Antibody Fv substitutions against a type I restriction modification DNA specificity domain-containing protein from Moraxellaceae

Target sequence: MQLKDLAKIFVGLNKKFINQGDTLITVRQLTAQNFTDLGTLEIDDNPDSLVAISPEVFTTQQLQVGDVLLVARGFNMRSVIVRAQDMGDIPLVVGVNCFILRAKPNLLLPEVLVSLLNSEYGQAWLATHNRATVTATISVGRLKKWQIDVPSQENQQKLADFFWQNIATLQALNQLMQQHQRTASAVFHTLMPQGSHHDQ

Starting Fv (chains H: and L:, each numbered sequentially; target residues carry no prefix): VH: EVQLVESGGGLVQPGRSLRLSCAASGFPLSLYKMHWARQVPGKGLEWVSGIKGPGGYTEYADSVKGRFAMSRDNAKNSLYLEMNSLRTEDTALYYCAKLSVILTPNGYYYEVVWGQGTTVTVSS VL: DIQMTQSPSSLSASVGDRVTITCRASQSVRKRLSWYQQKPGKAPKLLINSASRLQSGVPPWFSGSGSGTDFTLTISSLQPEDFATYYCQQRFGGRSTFGQGTKVEIK

A model of the two together, with the target as the first chain:
């Protein structure tokens, strides 16, 4: 099946729509800087990412839980999934350098889509089908035509369960590693005193 | 003018059900994150649930999850809270609230608009 | 749910006193912490958002600090209109929890 048959695909917010109109809604505009290597978003409370858009633009651009975001420009075309926990007090949009892929119900799980895009196979396809004269890009039209062998619904569910288990495991391991690094730093400071030769 | 008006409170026996309504005026409620909160007599303020986004994504406090269901009707510009399996500890003044963020030249601030509340009493 | 433990439950103070109210979260909420003031018979008023951001129209003798799990609301010089109940609220991850409140009473 072609990707366009499995998901709605559209472009993120163009800056020309910012501050246009009489009534404006404040949203947080995400960029590739918010994309983690785990396929998830990292969102801070930086006010510099806040923009104001019209209700009409907001209705079409606001992100939903389960949306898959793909960096459409540059050499690192990684993707992330929007989670319920990412949906804080301020609505989210993504910038025009990203595509929003909204998997169609009962055809494709969004976890399978984000896993495919970030897989070695998906990354190889993206690398082969981008064209760079100055900056590597992929067109929405080319992405829509991508032929995908869709797993069975049973295997899609197994992949989705593994996706979430893998994220939870990797986050726990990262927390443990940071804890260990803090311990190692404290040990170093304990064992490397400065200026001790001045204390006779 | 932004207004939120709650209704549907009353006296109800434990184990029974009640539906609260919140009529919004002066803004399209689908554009904003909306909340239910309650204030228990002799105790403090408690967040109950929230609804947001075009899909109407809901979140619930652990104390009400599985018993309460929040929904909205965008055409009637109204919120609802279906309260099932009511307990005496659910006795409270229930508010709906609108959360918005306002950009200013110097940054931003939050605005929370509260309704007047509707009282639910769960007693045998 | 993330538990919010607020201290003290009540305090008595005189006009001009420095008042400190603390709030501790059971896990990190980063800076997604708000402070509210509530007077009897009225809806809560948002004072501080994002741990330290004073909201529009809030007097400058209010300040907030903290990050992660430990947060403080400070009233540097208590005014007659500041006798009220104060609540912290976390809004991390789309859910919310209030602290149990701190009643500030006239001594």
């Amino acid at each position: 099946m072609q990707l366009k048959d499995l998901a709605k695909i559209f472009v993120g917010l163009n800056k020309k729509f910012i501050n246009q109109g009489d009534t404006l809604i404040t949203v947080r505009q995400l960029t590739a800087q918010n994309f983690t290597d785990l396929g998830t978003l990292e969102i801070d409370d930086n006010p510099d990412s806040l923009v104001a858009i019209s209700p009409e633009v907001f209705t079409t651009q606001q992100l939903q839980v389960g949306d898959v975001l793909l960096v459409a420009r540059g050499f690192n075309m990684r993707s992330v999934i929007v989670r319920a926990q990412d949906m804080g007090d301020i609505p989210l949009v993504v910038g025009v350098n990203c595509f929003i892929l909204r998997a169609k119900p009962n055809l494709l799980l969004p976890e399978v889509l984000v896993s495919l895009l970030n897989s070695e196979y998906g990354q190889a396809w993206l690398a082969t089908h981008n064209r760079a004269t100055v900056t590597a890009t992929i067109s929405v039209g080319r992405l829509k035509k991508w032929q995908i062998d869709v797993p069975s619904q049973e295997n899609q569910q197994k992949l989705a369960d593994f996706f979430w288990q893998n994220i939870a495991t990797l986050q726990a391991l990262n927390q443990l590693m940071q804890q260990h690094q803090r311990t190692a730093s404290a040990v170093f400071h304990t064992l490397m005193p400065q200026g001790s030769h001045h204390d006779q | 003018e932004v207004q939120l008006v709650e209704s549907g409170g009353g006296l109800v026996q434990p184990g029974r059900s009640l539906r609260l309504s919140c009529a919004a005026s002066g803004f399209p409620l689908s554009l904003y994150k909306m909340h239910w909160a309650r204030q228990v007599p002799g105790k403090g303020l408690e967040w109950v649930s929230g609804i947001k986004g075009p899909g109407g994504y809901t979140e619930y406090a652990d104390s009400v999850k599985g018993r309460f269901a929040m929904s909205r009707d965008n055409a009637k510009n109204s919120l609802y809270l279906e309260m099932n399996s009511l307990r005496t500890e659910d006795t409270a003044l229930y508010y709906c609230a609108k959360l918005s963020v306002i950009l200013t030249p110097n940054g931003y601030y939050y605005e929370v608009v509260w309704g007047q509340g509707t009282t639910v009493t769960v007693s045998s | 749910d993330i538990q919010m433990t607020q201290s003290p439950s009540s305090l008595s103070a005189s006009v001009g006193d420095r008042v400190t109210i603390t709030c501790r979260a059971s896990q990190s909420v980063r800076k997604r912490l708000s402070w509210y003031q509530q007077k009897p018979g009225k809806a809560p008023k948002l004072l501080i958002n994002s741990a330290s951001r004073l909201q529009s129209g809030v007097p400058p003798w209010f300040s907030g600090s903290g990050s992660g799990t430990d947060f403080t609301l400070t009233i540097s010089s208590l005014q007659p209109e500041d006798f009220a109940t104060y609540y912290c609220q976390q809004r991390f991850g789309g859910r919310s929890t209030f602290g149990q409140g701190t009643k500030v009473e006239i001594k």

All structures and effects here came from structure prediction, and binding was never measured.

H:L31->W with H:Y57->F ranked level with the starting design, which remained the parent. In CDR-H1, tryptophan kept leucine's packing against I25 and P55 but lost F58. In CDR-H2, phenylalanine rested on A84, whereas tyrosine had rested on V65.

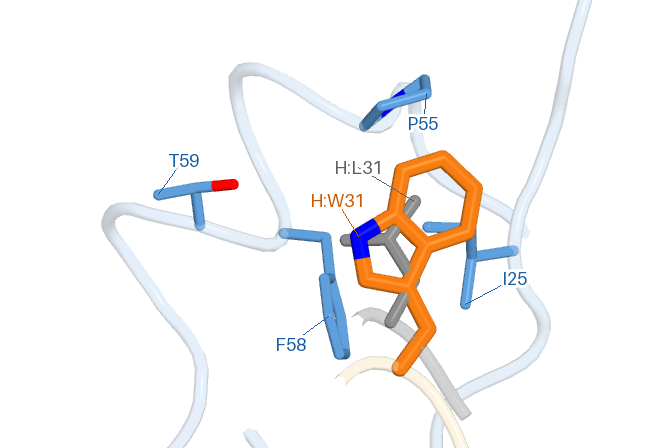
H:L31->W near I25, P55 and F58, with the old side chain gray, the new one orange and target residues blue. Each close-up shows one of several predicted models, with close polar atoms joined by dashes; only those that persist from model to model count as bonds in the text.

H:L99->G with H:Y108->G, both in CDR-H3, ranked far worse. The leucine had packed against D89, and the tyrosine against P47 and L50. The new complex could not be modelled reliably, perhaps because the glycines removed packing surface and loosened the loop.

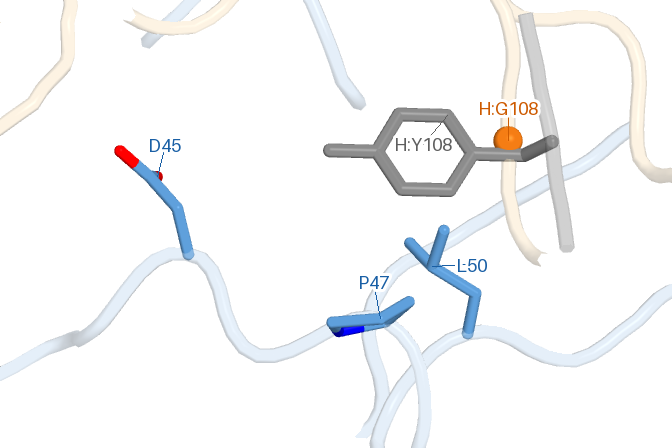
H:Y108->G with D45, P47 and L50.

Pairing H:Y57->L with L:R91->H was computed to be unfavorable. Leucine only grazed V65, and in CDR-L3 histidine replaced arginine's salt bridge to D89 with a hydrogen bond. L:R32 gained a bond to the M87 backbone, but H:K52 lost its own, and packing on F58 and Q62 fell away. Either substitution could have been responsible.

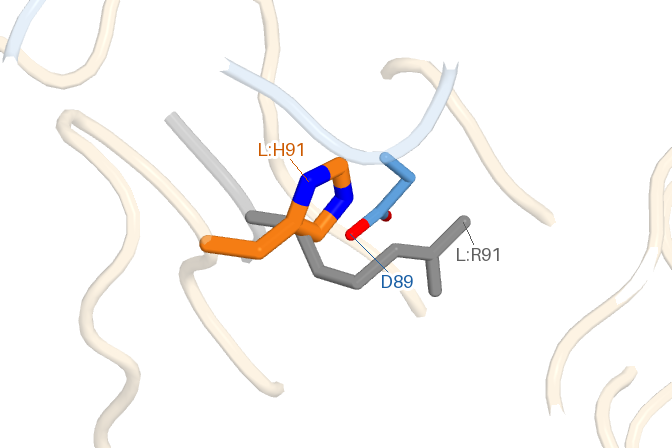
L:R91->H beside D89.

The ranking hardly moved with H:L99->V and L:G93->T. Valine gave up leucine's contact with D89, threonine lost glycine's faint touch on A84 and Q85, and H:L31 slipped off P55. Direct packing of H:99 on D89 therefore seemed dispensable.

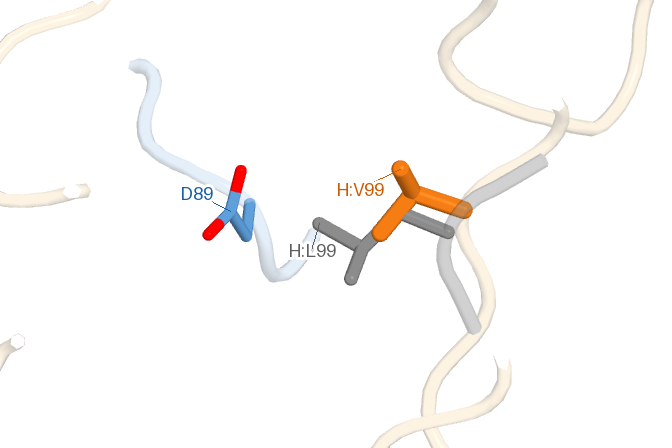
H:L99->V near D89.

A design carrying L:R91->Y and L:G93->Q ranked worse. Tyrosine still lay against D89 but could not form the salt bridge, and new packing of glutamine on Q85 and H:K33 on D89 did not compensate. As with histidine, this suggested that the aspartate preferred a positive partner at L:91.

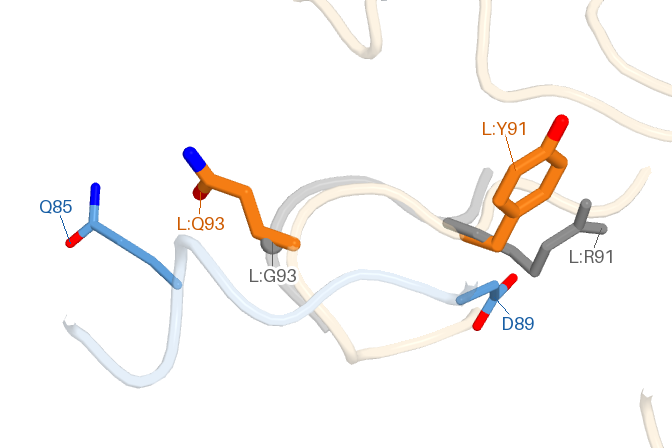
L:R91->Y and L:G93->Q with Q85 and D89.

H:P54->G alone was computed to be favorable and became the parent. Proline had packed on Q62 and Q64; now the backbones of H:G54 and H:G53 hydrogen-bonded to Q62. H:K52 moved its bond from the M87 backbone to that of L63, and H:K33 reached the G88 backbone. Glycine is flexible and has the amide hydrogen that proline lacks, which probably let CDR-H2 settle against this target loop.

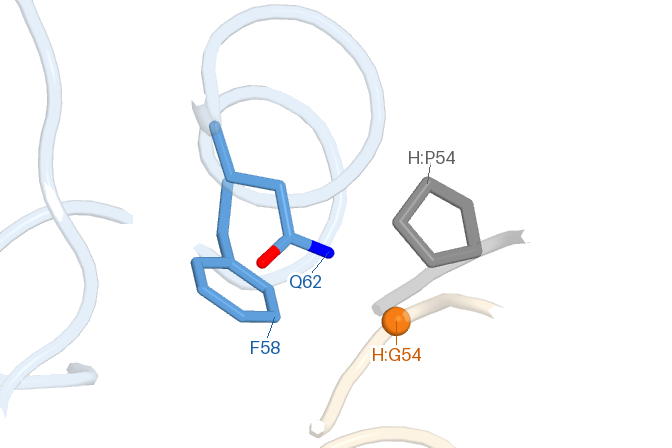
H:P54->G near F58 and Q62, with the old binder laid onto the new pose.

H:Y108->F with L:R53->G ranked about the same as the new parent and was not kept. Phenylalanine preserved tyrosine's packing on P47 and L50, though not on I90, so the hydroxyl appeared unnecessary. L:53, in CDR-L2, had no lasting target contact either way.

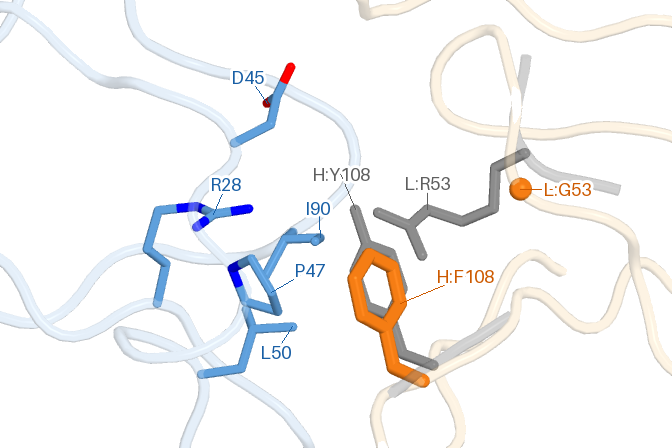
H:Y108->F and L:R53->G, with target residues including P47, L50 and I90.

Combining H:G53->A and H:Y108->D was computed to be strongly unfavorable. Alanine kept the backbone bond to Q62 and added packing on F58, but H:G54 lost its bond to Q62. Aspartate retained only L50 from tyrosine's patch, and H:Y110 left I90. A small charged group on that nonpolar surface and crowding in CDR-H2 were both plausible causes.

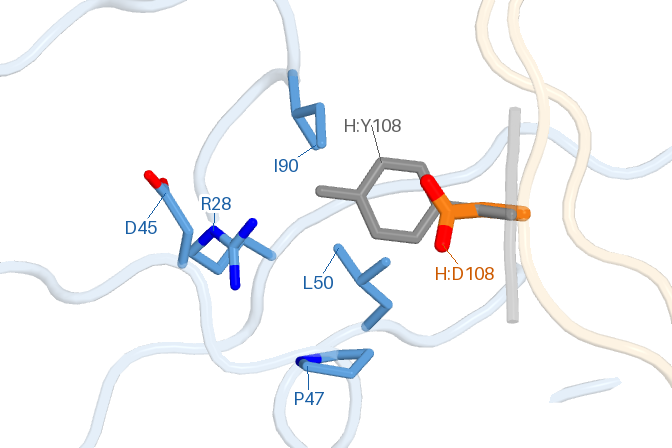
H:Y108->D with P47, L50 and I90.

H:Y108->R with L:G93->H ranked far below the parent. Tyrosine had covered P47, L50 and I90, while glycine had brushed A84, Q85 and M87. No dependable pose emerged for comparing contacts, though the result fitted a preference for an aromatic ring at H:108.

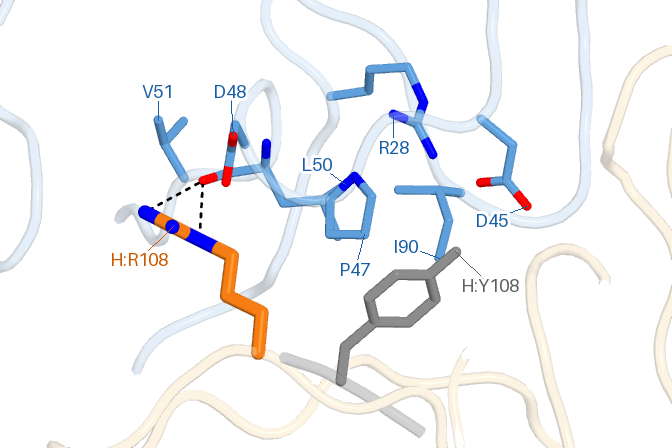
H:Y108->R among D45, P47, L50 and I90.

H:K33->N with H:G55->N ranked far better, and both were carried forward. H:N33 gave up lysine's salt bridge to D89 and hydrogen-bonded to the backbones of G88 and D89. Where glycine had scarcely met Q62, H:N55 packed on Q62 and Q64, bonded to Q62 through its own backbone, and bonded to the L63 backbone. H:K52 and H:G54 lost their bonds to that loop, while H:Y110 gained one to D89 and H:Y57 reached A84. Short amides seemed to suit these exposed backbone groups, though neither substitution was tested alone.

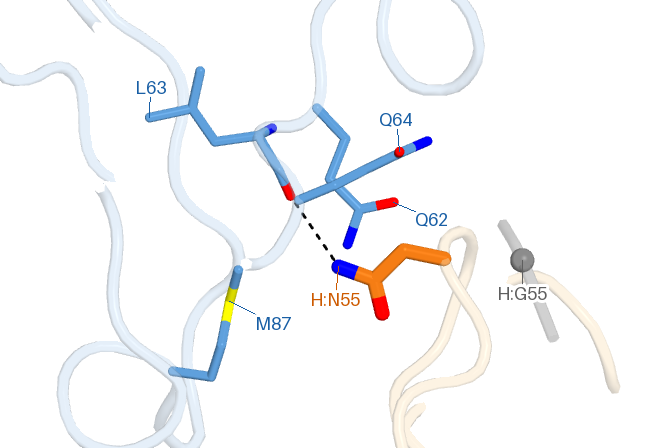
H:G55->N with Q62, L63 and Q64.

H:G54->D with H:L99->A was computed to be highly unfavorable. Glycine had lightly touched F58 and Q62. Aspartate made a backbone bond to Q62, but H:G53 and H:N55 lost theirs, and H:K52 came off M87. Alanine lost the D89 contact, as valine had without penalty, so a disturbed CDR-H2 or too little bulk to support CDR-H3 seemed likelier explanations.

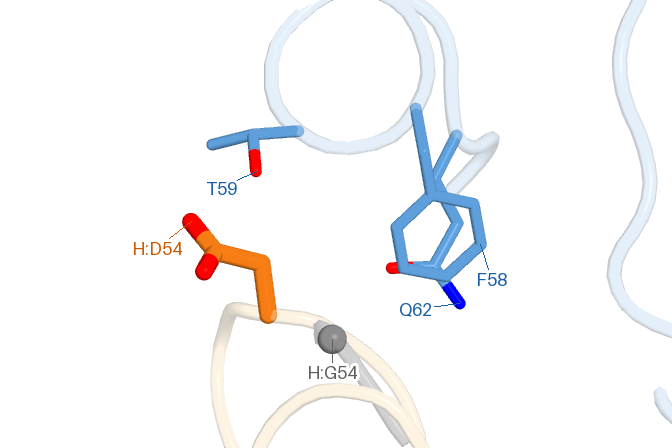
H:G54->D beside F58, T59 and Q62.

On its own, H:N55->E ranked worse. Glutamate held on to Q62 but lost asparagine's packing on Q64 and its bond to the L63 backbone, and H:N33 lost its bond to G88. A longer, negatively charged side chain was probably a poor match for the backbone carbonyls nearby.

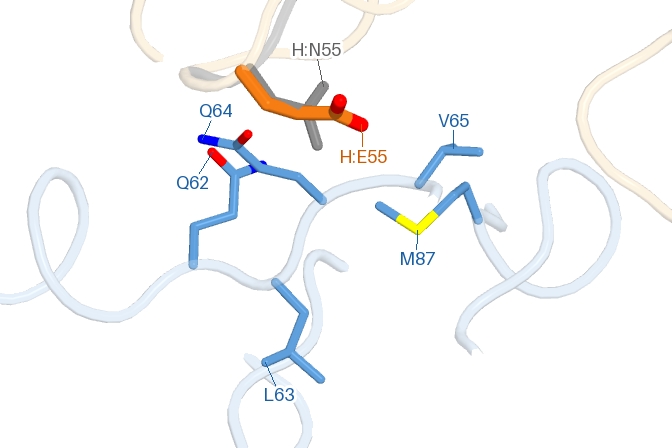
H:N55->E with Q62, L63 and Q64.

H:V101->D and H:I102->L together were computed to be very unfavorable. Aspartate kept valine's backbone bond to T26 and contact with I90, but stopped packing on T26 and put a negative charge near D89. H:102 barely met T26 with either side chain. H:L103 gained a backbone bond to T26, but contacts of H:N33, H:L99 and H:Y108 were lost, and L:R32 approached the like-charged R28. Repulsion from D89 was a likely contributor.

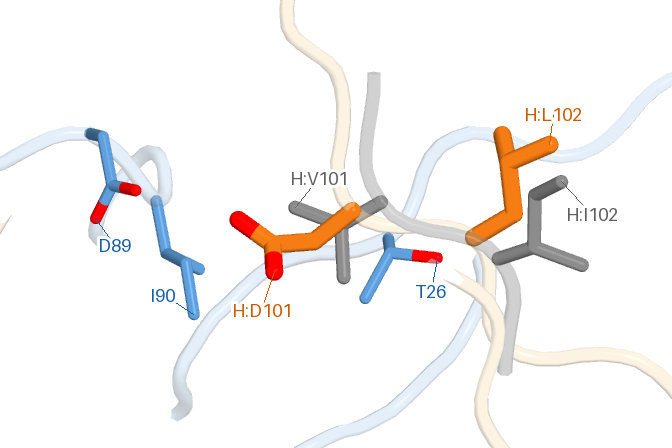
H:V101->D and H:I102->L with T26, D89 and I90.

With H:K52->Q and L:G94->P, the design ranked better and replaced the parent. Glutamine kept lysine's packing on M87 and added a hydrogen bond to the G88 backbone. Proline exchanged glycine's backbone bond with M87 for packing on A84, Q85 and M87. H:Y57 also reached M87, and L:R32 bonded to the I43 backbone. Closer enclosure of the methionine may have helped, but the credit could not be divided.

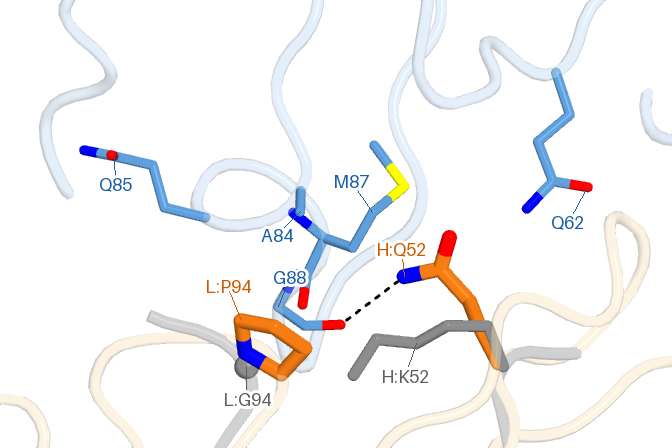
H:K52->Q and L:G94->P with A84, Q85, M87 and G88.

H:L31->F with H:N55->I was computed to be roughly neutral and was not adopted. Phenylalanine covered I25, P55 and F58 as leucine had. Isoleucine kept the Q62 contacts and traded the L63 bond for packing on Q64. That bond thus looked replaceable, and its loss alone probably did not explain the glutamate result.

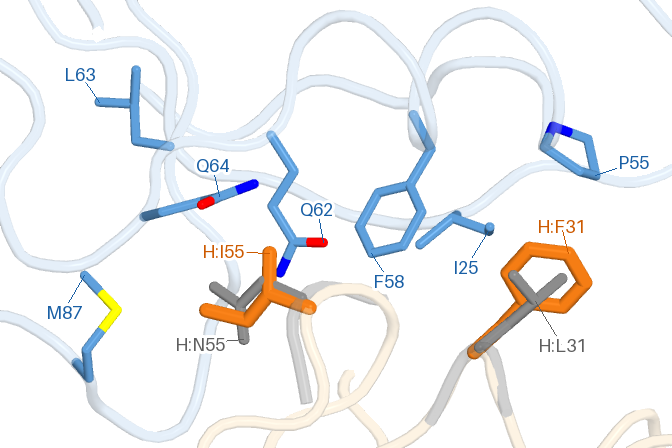
H:L31->F and H:N55->I with I25, P55, F58, Q62 and Q64.

H:G53->D with H:Y110->N ranked much worse. Aspartate kept glycine's backbone bond to Q62, added another bond there and packed on F58. Asparagine, however, only skimmed D89, where tyrosine had both packed and hydrogen-bonded. H:Y108 gained I90, but H:Q52 lost G88, and H:N55 lost its L63 bond and Q62 packing. As with alanine, a side chain at H:53 may have displaced neighboring residues, although the lost tyrosine could also account for the result.

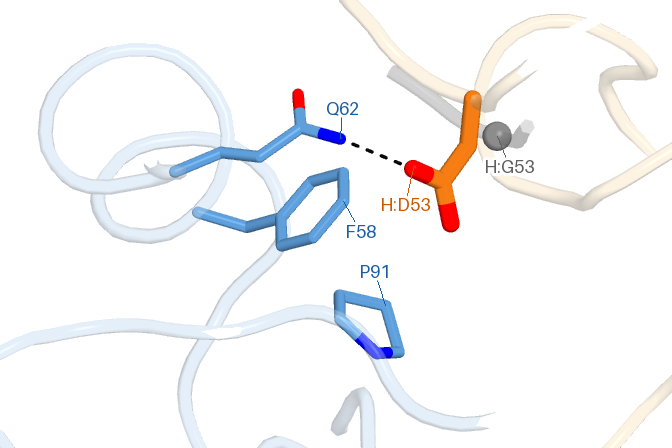
H:G53->D beside F58, Q62 and P91.

The best design carried H:K33->N, H:K52->Q, H:P54->G, H:G55->N and L:G94->P. It ranked far better than the start, and its interface was predicted with confidence.

Final sequence: VH: EVQLVESGGGLVQPGRSLRLSCAASGFPLSLYNMHWARQVPGKGLEWVSGIQGGNGYTEYADSVKGRFAMSRDNAKNSLYLEMNSLRTEDTALYYCAKLSVILTPNGYYYEVVWGQGTTVTVSS VL: DIQMTQSPSSLSASVGDRVTITCRASQSVRKRLSWYQQKPGKAPKLLINSASRLQSGVPPWFSGSGSGTDFTLTISSLQPEDFATYYCQQRFGPRSTFGQGTKVEIK

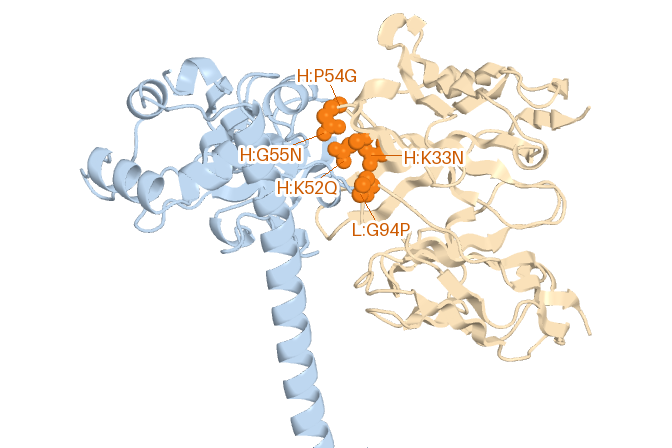
The final complex, with the target pale blue, the binder pale orange and side chains that differ from the start as orange spheres.

Overall, the predictions favored a binder that paired with the target's loop backbones and covered its nonpolar patches. Along Q62 to Q64, this meant glycines at H:53 and H:54 and an uncharged residue at H:55, either asparagine or isoleucine. Around M87 and G88, it meant neutral amides at H:33 and H:52, with packing from H:Y57 and L:P94. D89 was best served by L:R91 and H:Y110. Nonpolar cover came from an aromatic at H:108 on P47 and L50, H:V101 on T26 and I90, and leucine or an aromatic at H:31 near I25 and P55. H:L103 on T26, L50 and V51, and L:R30 and L:R32 opposite E42 and D45, also carried the interface but were never varied.

The predictions argued against acidic residues at H:53 to H:55 or H:101, glycine or a charge at H:108, anything smaller than valine at H:99, and removal of L:R91 or H:Y110. Most of these cautions came from paired substitutions, so they were less certain than the single-substitution results favoring glycine over proline at H:54 and asparagine over glutamate at H:55.